# A minibinder on the helical surface of calpastatin

The surface this binder covers belongs to calpastatin from Pseudomonadota, and the sequence used may be just one domain of the protein. It is a mostly helical patch, with nonpolar side chains lying among charged and polar ones, bordered by loops. The binder has 67 residues and meets the patch with an N-terminal loop and two helices.

Target sequence: MVRTTKEDITRFVIAQDPVYLEVVQELMSGRKASHWIWFIFPQLRQLGRSSTAHFFGIEDLEEAKRYLSYPLLASRLRGCCKLLLKHTDLSALQILGEVDSIKVRSSATLFGNAGDDPEVFHQVLDQFYEGRPCKLTIEALKRHSTG

Starting binder sequence: MKRLTEKDIPEFIDIALEEALFDYKRILEKNGEVTKEDIKAIVKKHIGKLEKFLKGKKENNEEYDRQ

The two are predicted to dock like this:
């Protein structure tokens, strides 16, 4: 079957397709139960340390914009955010655990800066993170934009 | 963790239908047409996902009964 590289946006589609409706079910129930954080809520590559985080890392703001310009990927990411937001009675820690809660904050910060319609990403930050973005993501985006 | 109930089925179906529409669009882009067999495969896949969703509810009840 087709192999992908870390520069190919379709790597996310390939990873998501076999598990996406299971991801939906876990998010609807308010508890993540399997391993999908890297390719469902991607973050900047430089923030991750594992080979999996490196492969699914988003290189820069331009790749984040391409991600949101891909209709299937945009629909899935925004949809997952909306499923999180339905849990007004749970914390990100309760839904995701400590490590993955940090990754979702980073992801929402990144994509909240990547497109013309950032509302859902800002809502995730507001509801689960007191409106406070991931500082490492903000710093990385500022360095890129000034360079 | 919240137990999923019958009230969650319509939302799951809406999401699965959106996924089925993307499946259709991708086949059309790749092949230039969508055949009856393609549609059957899409439907079978999403029926299987719904069955798995509903089986999750049944397995919770059966696990309780075994205790």
């Amino acid at each position: 079957m087709v192999r992908t590289t870390k520069e190919d946006i379709t790597r996310f589609v390939i990873a998501q397709d076999p598990v996406y409706l299971e991801v939906v079910q876990e998010l609807m129930s308010g508890r993540k139960a399997s391993h999908w954080i890297w390719f469902i809520f991607p973050q900047l590559r430089q923030l991750g340390r594992s080979s999996t985080a490196h492969f699914f890392g988003i290189e820069d703001l331009e790749e984040a914009k391409r991600y949101l310009s891909y209709p299937l990927l945009a629909s899935r990411l925004r949809g997952c955010c909306k499923l999180l937001l339905k849990h007004t009675d749970l914390s990100a820690l309760q839904i995701l655990g400590e490590v993955d809660s940090i990754k979702v904050r980073s992801s929402a910060t990144l994509f909240g800066n990547a497109g013309d319609d950032p509302e859902v990403f800002h809502q995730v930050l507001d509801q689960f993170y007191e409106g406070r973005p991931c500082k490492l993501t903000i710093e990385a985006l500022k360095r890129h934009s000034t360079g | 963790m919240k137990r999923l109930t019958e009230k969650d089925i319509p939302e799951f179906i809406d999401i699965a239908l959106e996924e089925a529409l993307f499946d259709y669009k991708r086949i059309l882009e790749k092949n230039g047409e969508v055949t009856k067999e393609d549609i059957k495969a899409i439907v079978k896949k999403h029926i299987g996902k719904l069955e798995k969703f509903l089986k999750g509810k049944k397995e919770n009840n059966e696990e309780y009964d075994r205790q």

All structures and binding effects here are computed predictions, and none was measured in an experiment.

At the start, the binder's loop lies along target Ser29, Arg31 and His87. Its first helix crosses target Met28, Val24, Leu21 and Tyr20 and reaches Leu72 and Arg76, while its second helix meets target Leu21, Glu22 and Gln25. Mutations are always in the binder. Each mutant is made from and compared with the parent, meaning the best design so far.

## The two helices around target Tyr20 and Leu21

We begin in the second helix with p.His46Tyr, where the histidine only grazes target Leu21. The mutation is predicted to be helpful, and this mutant becomes the parent. Tyr46 rests against Leu21, and its larger ring probably covers that nonpolar side chain more fully.

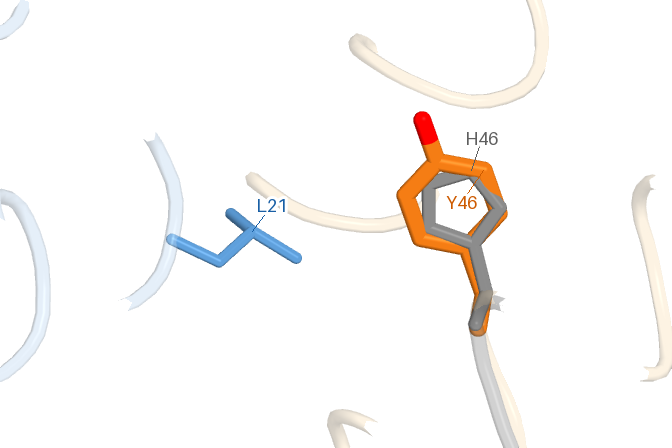
The site of p.His46Tyr, with the old side chain in gray, the new one in orange and target Leu21 in blue. These views use one predicted model apiece and draw its polar contacts as dashes; the text counts only contacts that most of the models share.

In the first helix, p.Glu19Gln alters a glutamate that lies against target Tyr20 and forms a salt bridge with target Arg76. The change is predicted to be harmless but brings no gain, so the parent stays. Gln19 keeps the Tyr20 contact and hydrogen-bonds to Arg76, which suggests that the charge is dispensable.

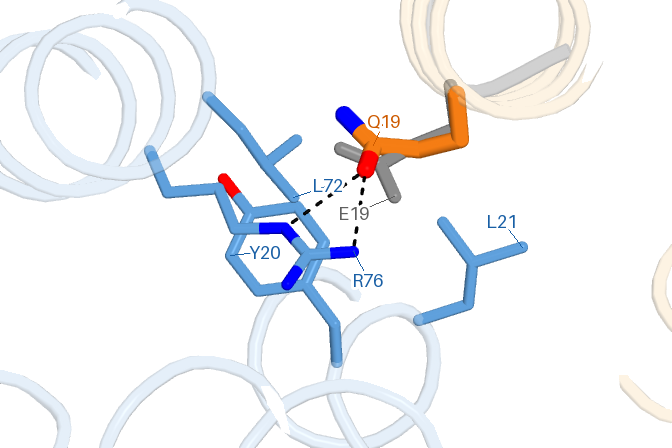
The p.Glu19Gln mutation beside target Tyr20, Leu21, Leu72 and Arg76.

The mutant p.Ile15Pro + p.Ala16Arg + p.Glu19Asn changes that glutamate along with Ile15, which contacts target Val24 and Leu83, and Ala16, which skims target Leu21. The combination is predicted to be strongly harmful. The binder cannot be placed reliably, so there are no new contacts to read. Proline may disrupt the helix, arginine may crowd the interface and asparagine may fall short of Arg76, but these effects cannot be separated.

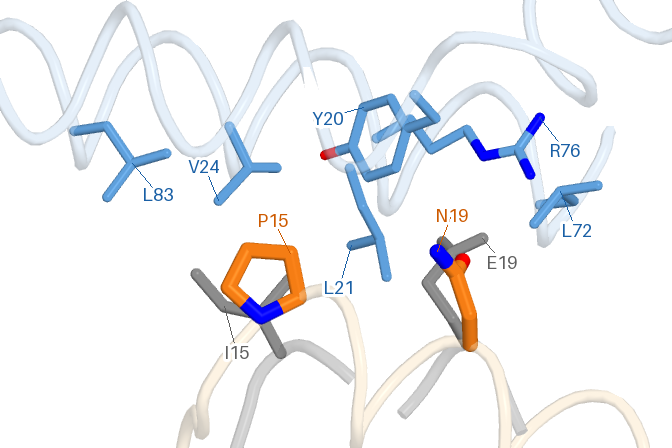
The mutations p.Ile15Pro + p.Glu19Asn laid onto the parent's pose, near target Tyr20, Val24, Arg76 and Leu83.

In p.Ile9Lys + p.Ala16Phe + p.Gly48Ala, the replaced residues do little at the interface: Ala16 brushes target Leu21, and Ile9 and Gly48 have no consistent target partner. This mutant is predicted to be very harmful. Phe16 still hardly reaches Leu21, and Lys9 and Ala48 gain no steady contact. The binder shifts, and its loop loses the contact with target Arg31 and the hydrogen bonds to Ser29 and His87, although binder Lys2 now leans on Ser29. Perhaps one or more of these mutations alters how the binder's own helices fit together.

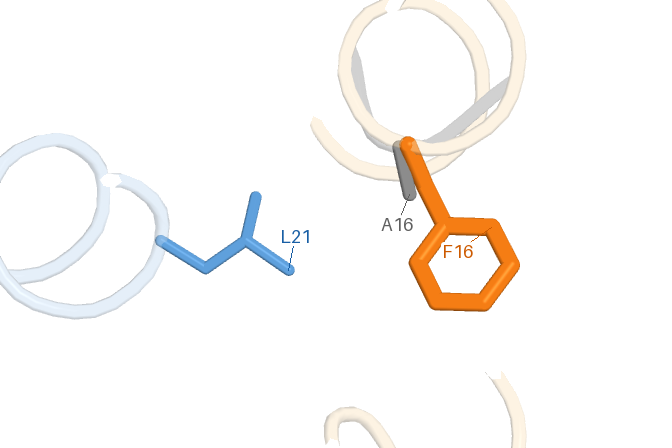
A view of p.Ala16Phe with target Leu21.

## The N-terminal loop and the length of the first helix

The mutation p.Lys2Gln replaces a well-connected loop residue. Lys2 makes a backbone-to-backbone hydrogen bond with target Ser29, touches and hydrogen-bonds to His87, and pairs with the charge of Asp89. Replacing it is predicted to be harmless, and the parent is kept. Gln2 retains only a faint contact with Ser29. These polar interactions may be worth little overall because water competes for the same groups.

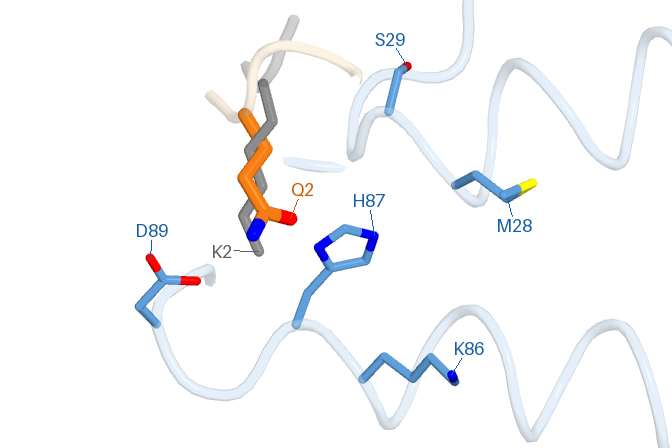
The p.Lys2Gln site with target Ser29, His87 and Asp89.

With p.Asp8Phe, an aromatic ring replaces an aspartate that rests on target Met28. The predicted effect is severely harmful. Phe8 reaches both Met28 and target His87, but binder Met1 leaves target Arg31, and binder Lys2 loses its hydrogen bonds to Ser29 and His87. The ring may be displacing the loop. Since p.Lys2Gln gives up the same hydrogen bonds harmlessly, their loss alone does not explain the result.

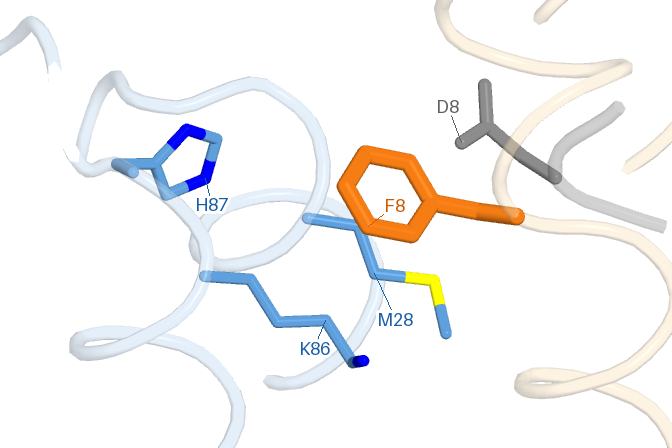
The p.Asp8Phe mutation near target Met28, Lys86 and His87.

Both helices change in p.Glu19Met + p.Phe22Lys + p.Lys49Ile. In the parent, Glu19 meets target Tyr20 and Arg76, Phe22 covers target Pro71, Leu72 and Ser75, and Lys49 lies on target Leu21 while forming a salt bridge with Glu22. Together the mutations are predicted to be highly harmful, and no dependable arrangement of the complex emerges. Exchanging a ring for a charge over a largely nonpolar patch is a plausible cause, though p.Phe22Lys is not tested alone.

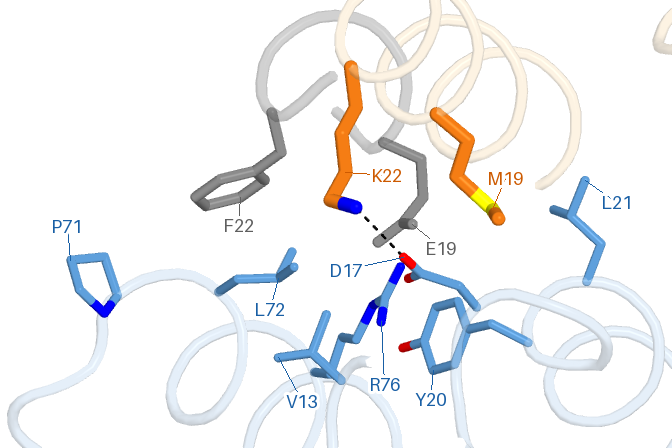
The mutations p.Glu19Met + p.Phe22Lys with target Tyr20, Pro71, Leu72 and Arg76.

At the tip of the chain, p.Met1Gln replaces a methionine lying against target Arg31. It is predicted to be neutral and is not carried forward. Gln1 makes the same contact, and binder Lys2 settles against target Ser29, so this position seems not to need methionine in particular.

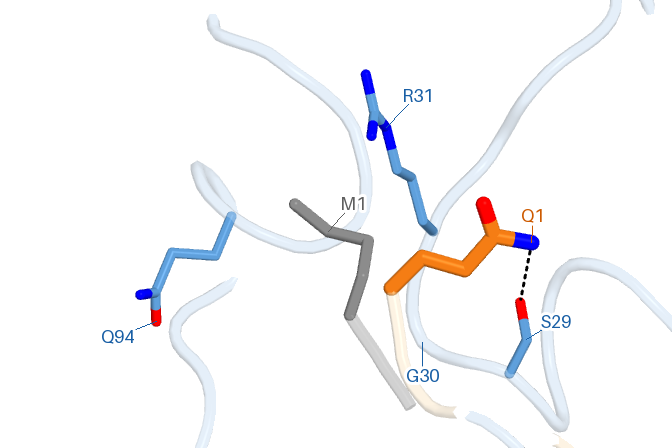
A view of p.Met1Gln beside target Ser29, Gly30 and Arg31.

Next, p.Lys25Ser shortens a first-helix lysine that has no lasting contact with the target. The swap is predicted to be harmless, leaving the parent in place. Ser25 has no steady partner either, which probably explains the indifference.

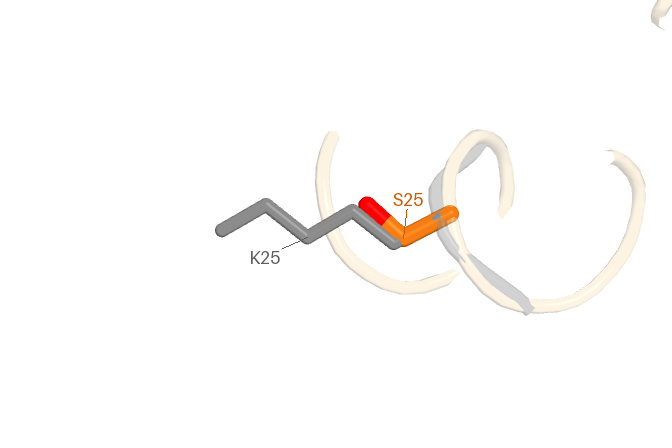
The p.Lys25Ser site, with no target residue near enough to draw.

The mutant p.Leu4Gly + p.Glu11Trp + p.Glu19Phe replaces Leu4, which sits on target Met28 and Ser29, Glu11, which sits on target Met28 and Lys86, and Glu19, the partner of target Tyr20 and Arg76. It is predicted to be very harmful, and the binder's position becomes uncertain. Glycine may loosen the loop and uncover Met28, while the large rings may not fit beneath the helix. No single mutation can be blamed.

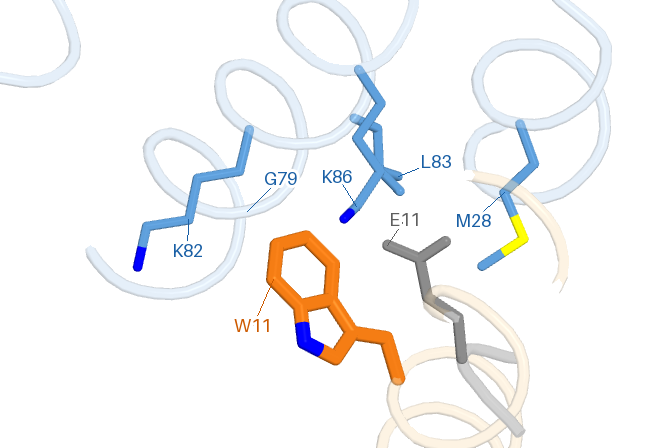
The p.Glu11Trp mutation among target Met28, Lys82, Leu83 and Lys86.

In p.Met1Gln + p.Lys2Gln + p.Tyr46Arg, the loop residues that contact target Arg31, Ser29, His87 and Asp89 change together with the tyrosine on target Leu21. This set is predicted to be strongly harmful. The binder moves, both glutamines make only glancing contacts, and Arg46 still lies on Leu21. Each loop mutation is harmless alone, so suspicion falls on arginine as a poor substitute for a ring beside leucine. The paired loop changes could also contribute.

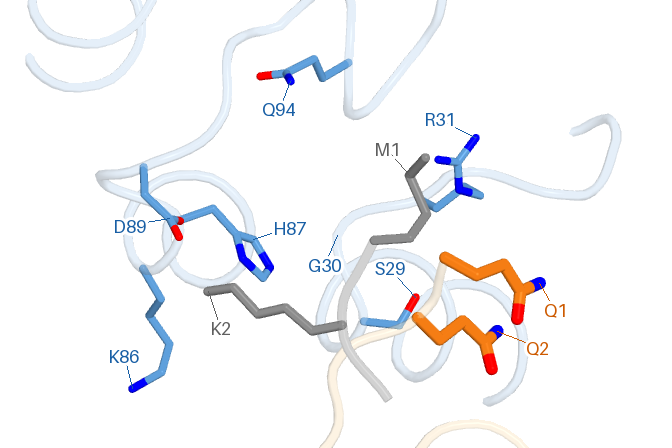
The mutations p.Met1Gln + p.Lys2Gln near target Ser29, Arg31, His87 and Asp89.

## The patch around target Leu72 and Arg76

On its own, p.Glu19Met removes the carboxylate from the residue that touches target Tyr20 and pairs with Arg76. It is predicted to be helpful, and the mutant takes over as parent. Met19 lies against target Tyr20, Leu72 and Arg76, while binder Lys2 loses its salt bridge to target Asp89. A flexible nonpolar chain probably suits the ring, the leucine and the arginine's hydrocarbon stem. This also suggests that the earlier harm from p.Glu19Met + p.Phe22Lys + p.Lys49Ile involves position 22 or 49.

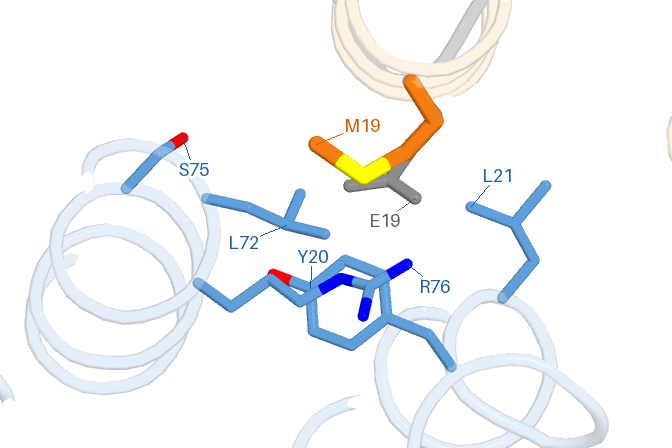
The p.Glu19Met site with target Tyr20, Leu72 and Arg76.

The mutant p.Asp8His + p.Met19Gln + p.Lys57Met replaces that methionine, the aspartate on target Met28, and a lysine that just reaches target Gln25. Predicted to be helpful, it becomes the parent with all three mutations. Gln19 touches target Tyr20 and hydrogen-bonds to Arg76, while His8 and Met57 only brush Met28 and Gln25, respectively. Binder Lys2 regains its salt bridge to target Asp89, and binder Phe12 loses target Val24. The contacts do not readily explain the gain, and no one mutation can take the credit.

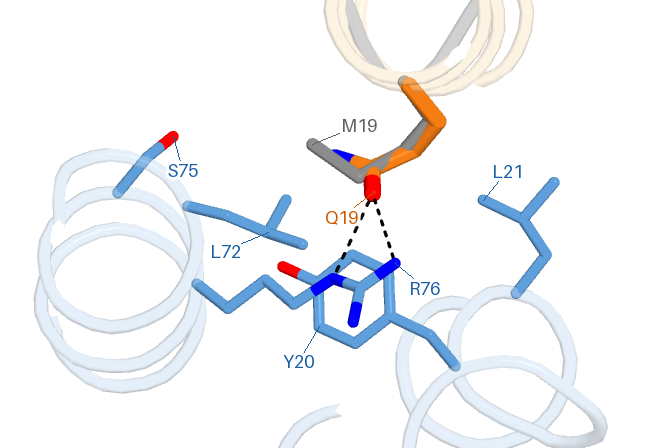
A view of p.Met19Gln with target Tyr20, Leu72 and Arg76.

Now consider p.Glu18Val + p.Gln19Met + p.Phe53Ile. In the parent, Glu18 hydrogen-bonds to target Ser75, Gln19 meets target Tyr20 and Arg76, and Phe53 covers target Gln25 and Met28. The result is predicted to be severely harmful. Val18 has no steady partner, Met19 touches target Tyr20 and Leu21, and Ile53 touches Leu21 and Gln25. Binder Phe12 trades Leu21 for Val24 and Gln25, while binder Ile15 and Phe22 lose target Leu83 and Ser75, respectively. Because methionine at 19 helps in another background, the β-branched replacements or the combination more likely cause this disturbed packing.

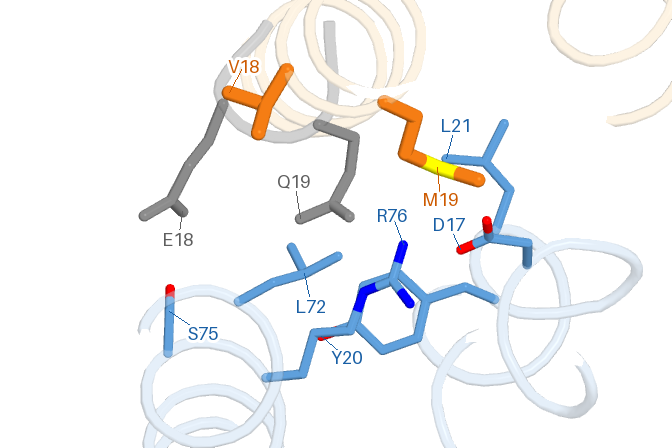
The mutations p.Glu18Val + p.Gln19Met beside target Tyr20, Leu21, Ser75 and Arg76.

## Polar contacts of the loop and first helix

In p.Lys2Arg + p.His8Asp + p.Lys25Gln, the outgoing Lys2 contacts target Ser29, His87, Asp89 and Leu90, His8 grazes target Met28, and Lys25 has no regular partner. The set is predicted to be harmless, with no advantage over the parent, which stays. Arg2 keeps the backbone bond to Ser29, lies along Ser29 and His87, and hydrogen-bonds to the backbone of Met28. Asp8 rests on Met28, and Gln25 remains unengaged. The loop appears to have alternative ways to attach, and histidine at 8 seems inessential here.

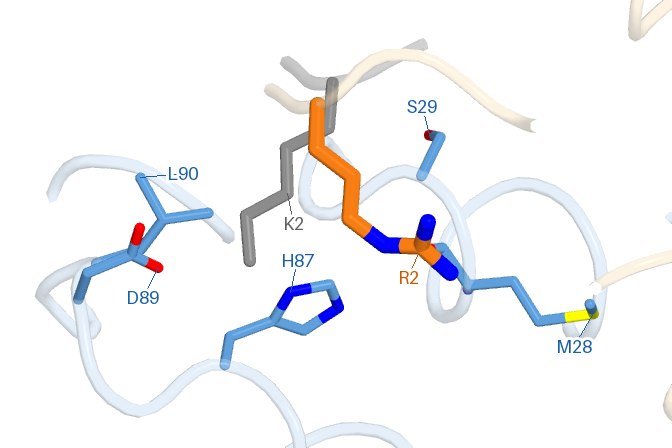
The p.Lys2Arg mutation with target Met28, Ser29, His87 and Asp89.

The mutation p.Glu11Asp shortens an acid that lies against target Met28 and Lys86 and forms a salt bridge with the latter. Its predicted effect is neutral, so it is not adopted. Asp11 keeps the salt bridge but loses the packing, while binder His8 closes onto Met28 and may compensate.

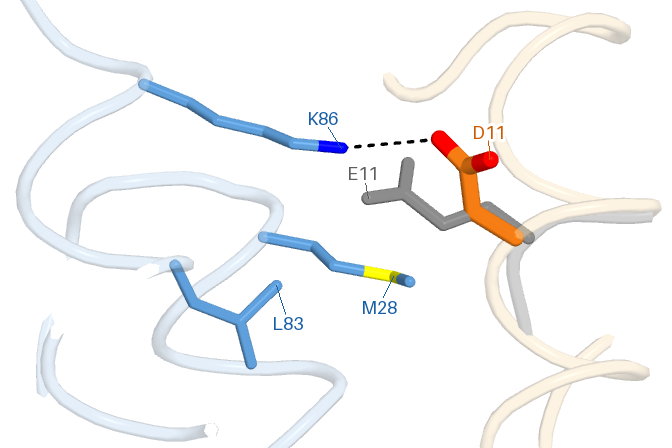
The p.Glu11Asp site with target Met28, Leu83 and Lys86.

With p.Gln19Glu, charge returns to the residue that touches target Tyr20 and hydrogen-bonds to Arg76. This is predicted to be harmless, and the parent is unchanged. Glu19 keeps Tyr20 and forms a salt bridge with Arg76, and binder His8 again settles on target Met28. The charge pair may gain about as much as it costs to draw the acid away from water.

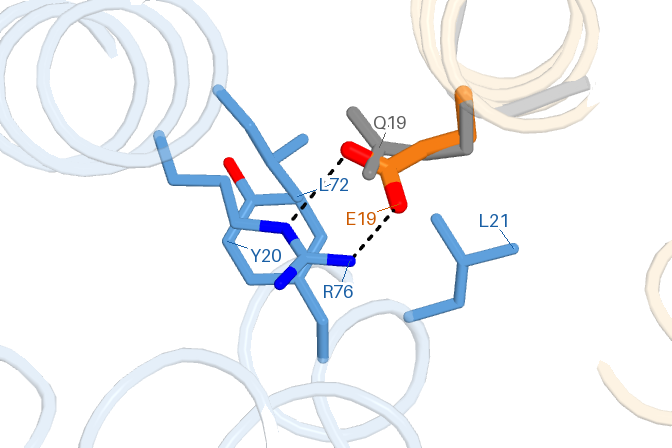
A view of p.Gln19Glu near target Tyr20, Leu21, Leu72 and Arg76.

One position earlier, p.Glu18Gln neutralizes the glutamate that hydrogen-bonds to target Ser75. It too is predicted to be harmless and is not retained. Gln18 makes only slight contact with Ser75, and binder His8 comes to rest on target Met28. The hydrogen bond apparently contributes little.

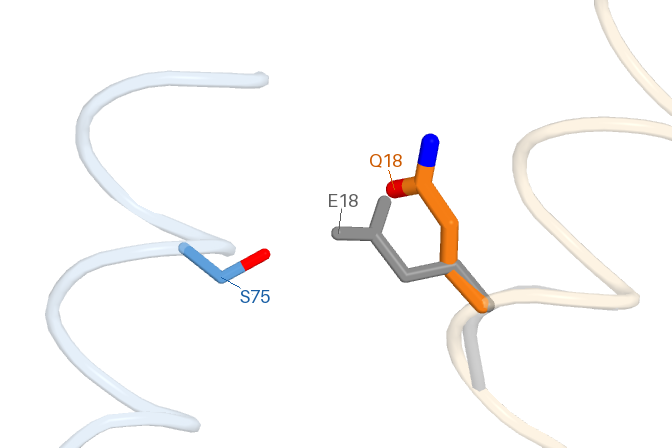
The p.Glu18Gln mutation beside target Ser75.

## The interface as a whole

The best design overall differs from the start by p.Asp8His + p.Glu19Gln + p.His46Tyr + p.Lys57Met. It is predicted to be far better than the starting binder, and its interface is modelled with confidence.

Final binder sequence: MKRLTEKHIPEFIDIALEQALFDYKRILEKNGEVTKEDIKAIVKKYIGKLEKFLKGMKENNEEYDRQ

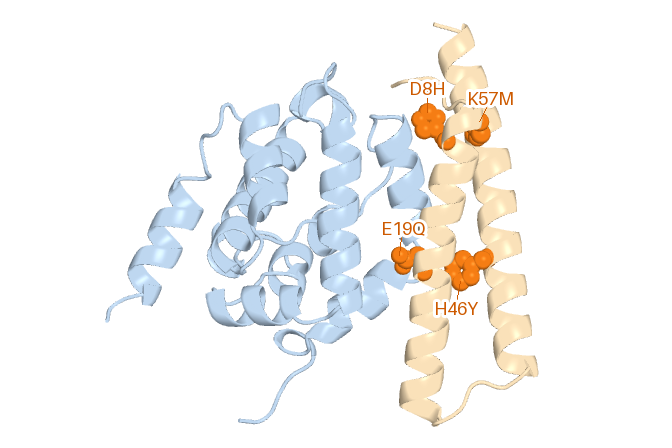
The final complex, with the target in pale blue, the binder in pale orange and side chains that differ from the start as orange spheres.

The predictions favor a binder that covers this target's nonpolar side chains. The clearest case is tyrosine at binder position 46, which joins binder Phe12 and Lys49 over target Leu21. The modelled interface also rests on Leu4 and Phe53 at target Met28, Ile15 at target Val24 and Leu83, and Phe22 at target Pro71 and Leu72. Keeping these four looks prudent, although each is changed only in combination with others.

At position 19, the predictions favor a fairly long, flexible side chain that spans target Tyr20 and Arg76. Glutamate and glutamine do equally well, and methionine improves on glutamate as a single change. Other polar contacts are forgiving: positions 1, 2 and 18 each accept glutamine, and position 11 accepts either acid opposite target Lys86.

The predictions disfavor phenylalanine at position 8, despite its added contact. With less certainty, because the evidence comes from combined mutations, they also disfavor proline within the first helix, bulky residues at 11 or 16, glycine at 4, β-branched residues at 18 and 53, and positive charges in place of the rings at 22 and 46.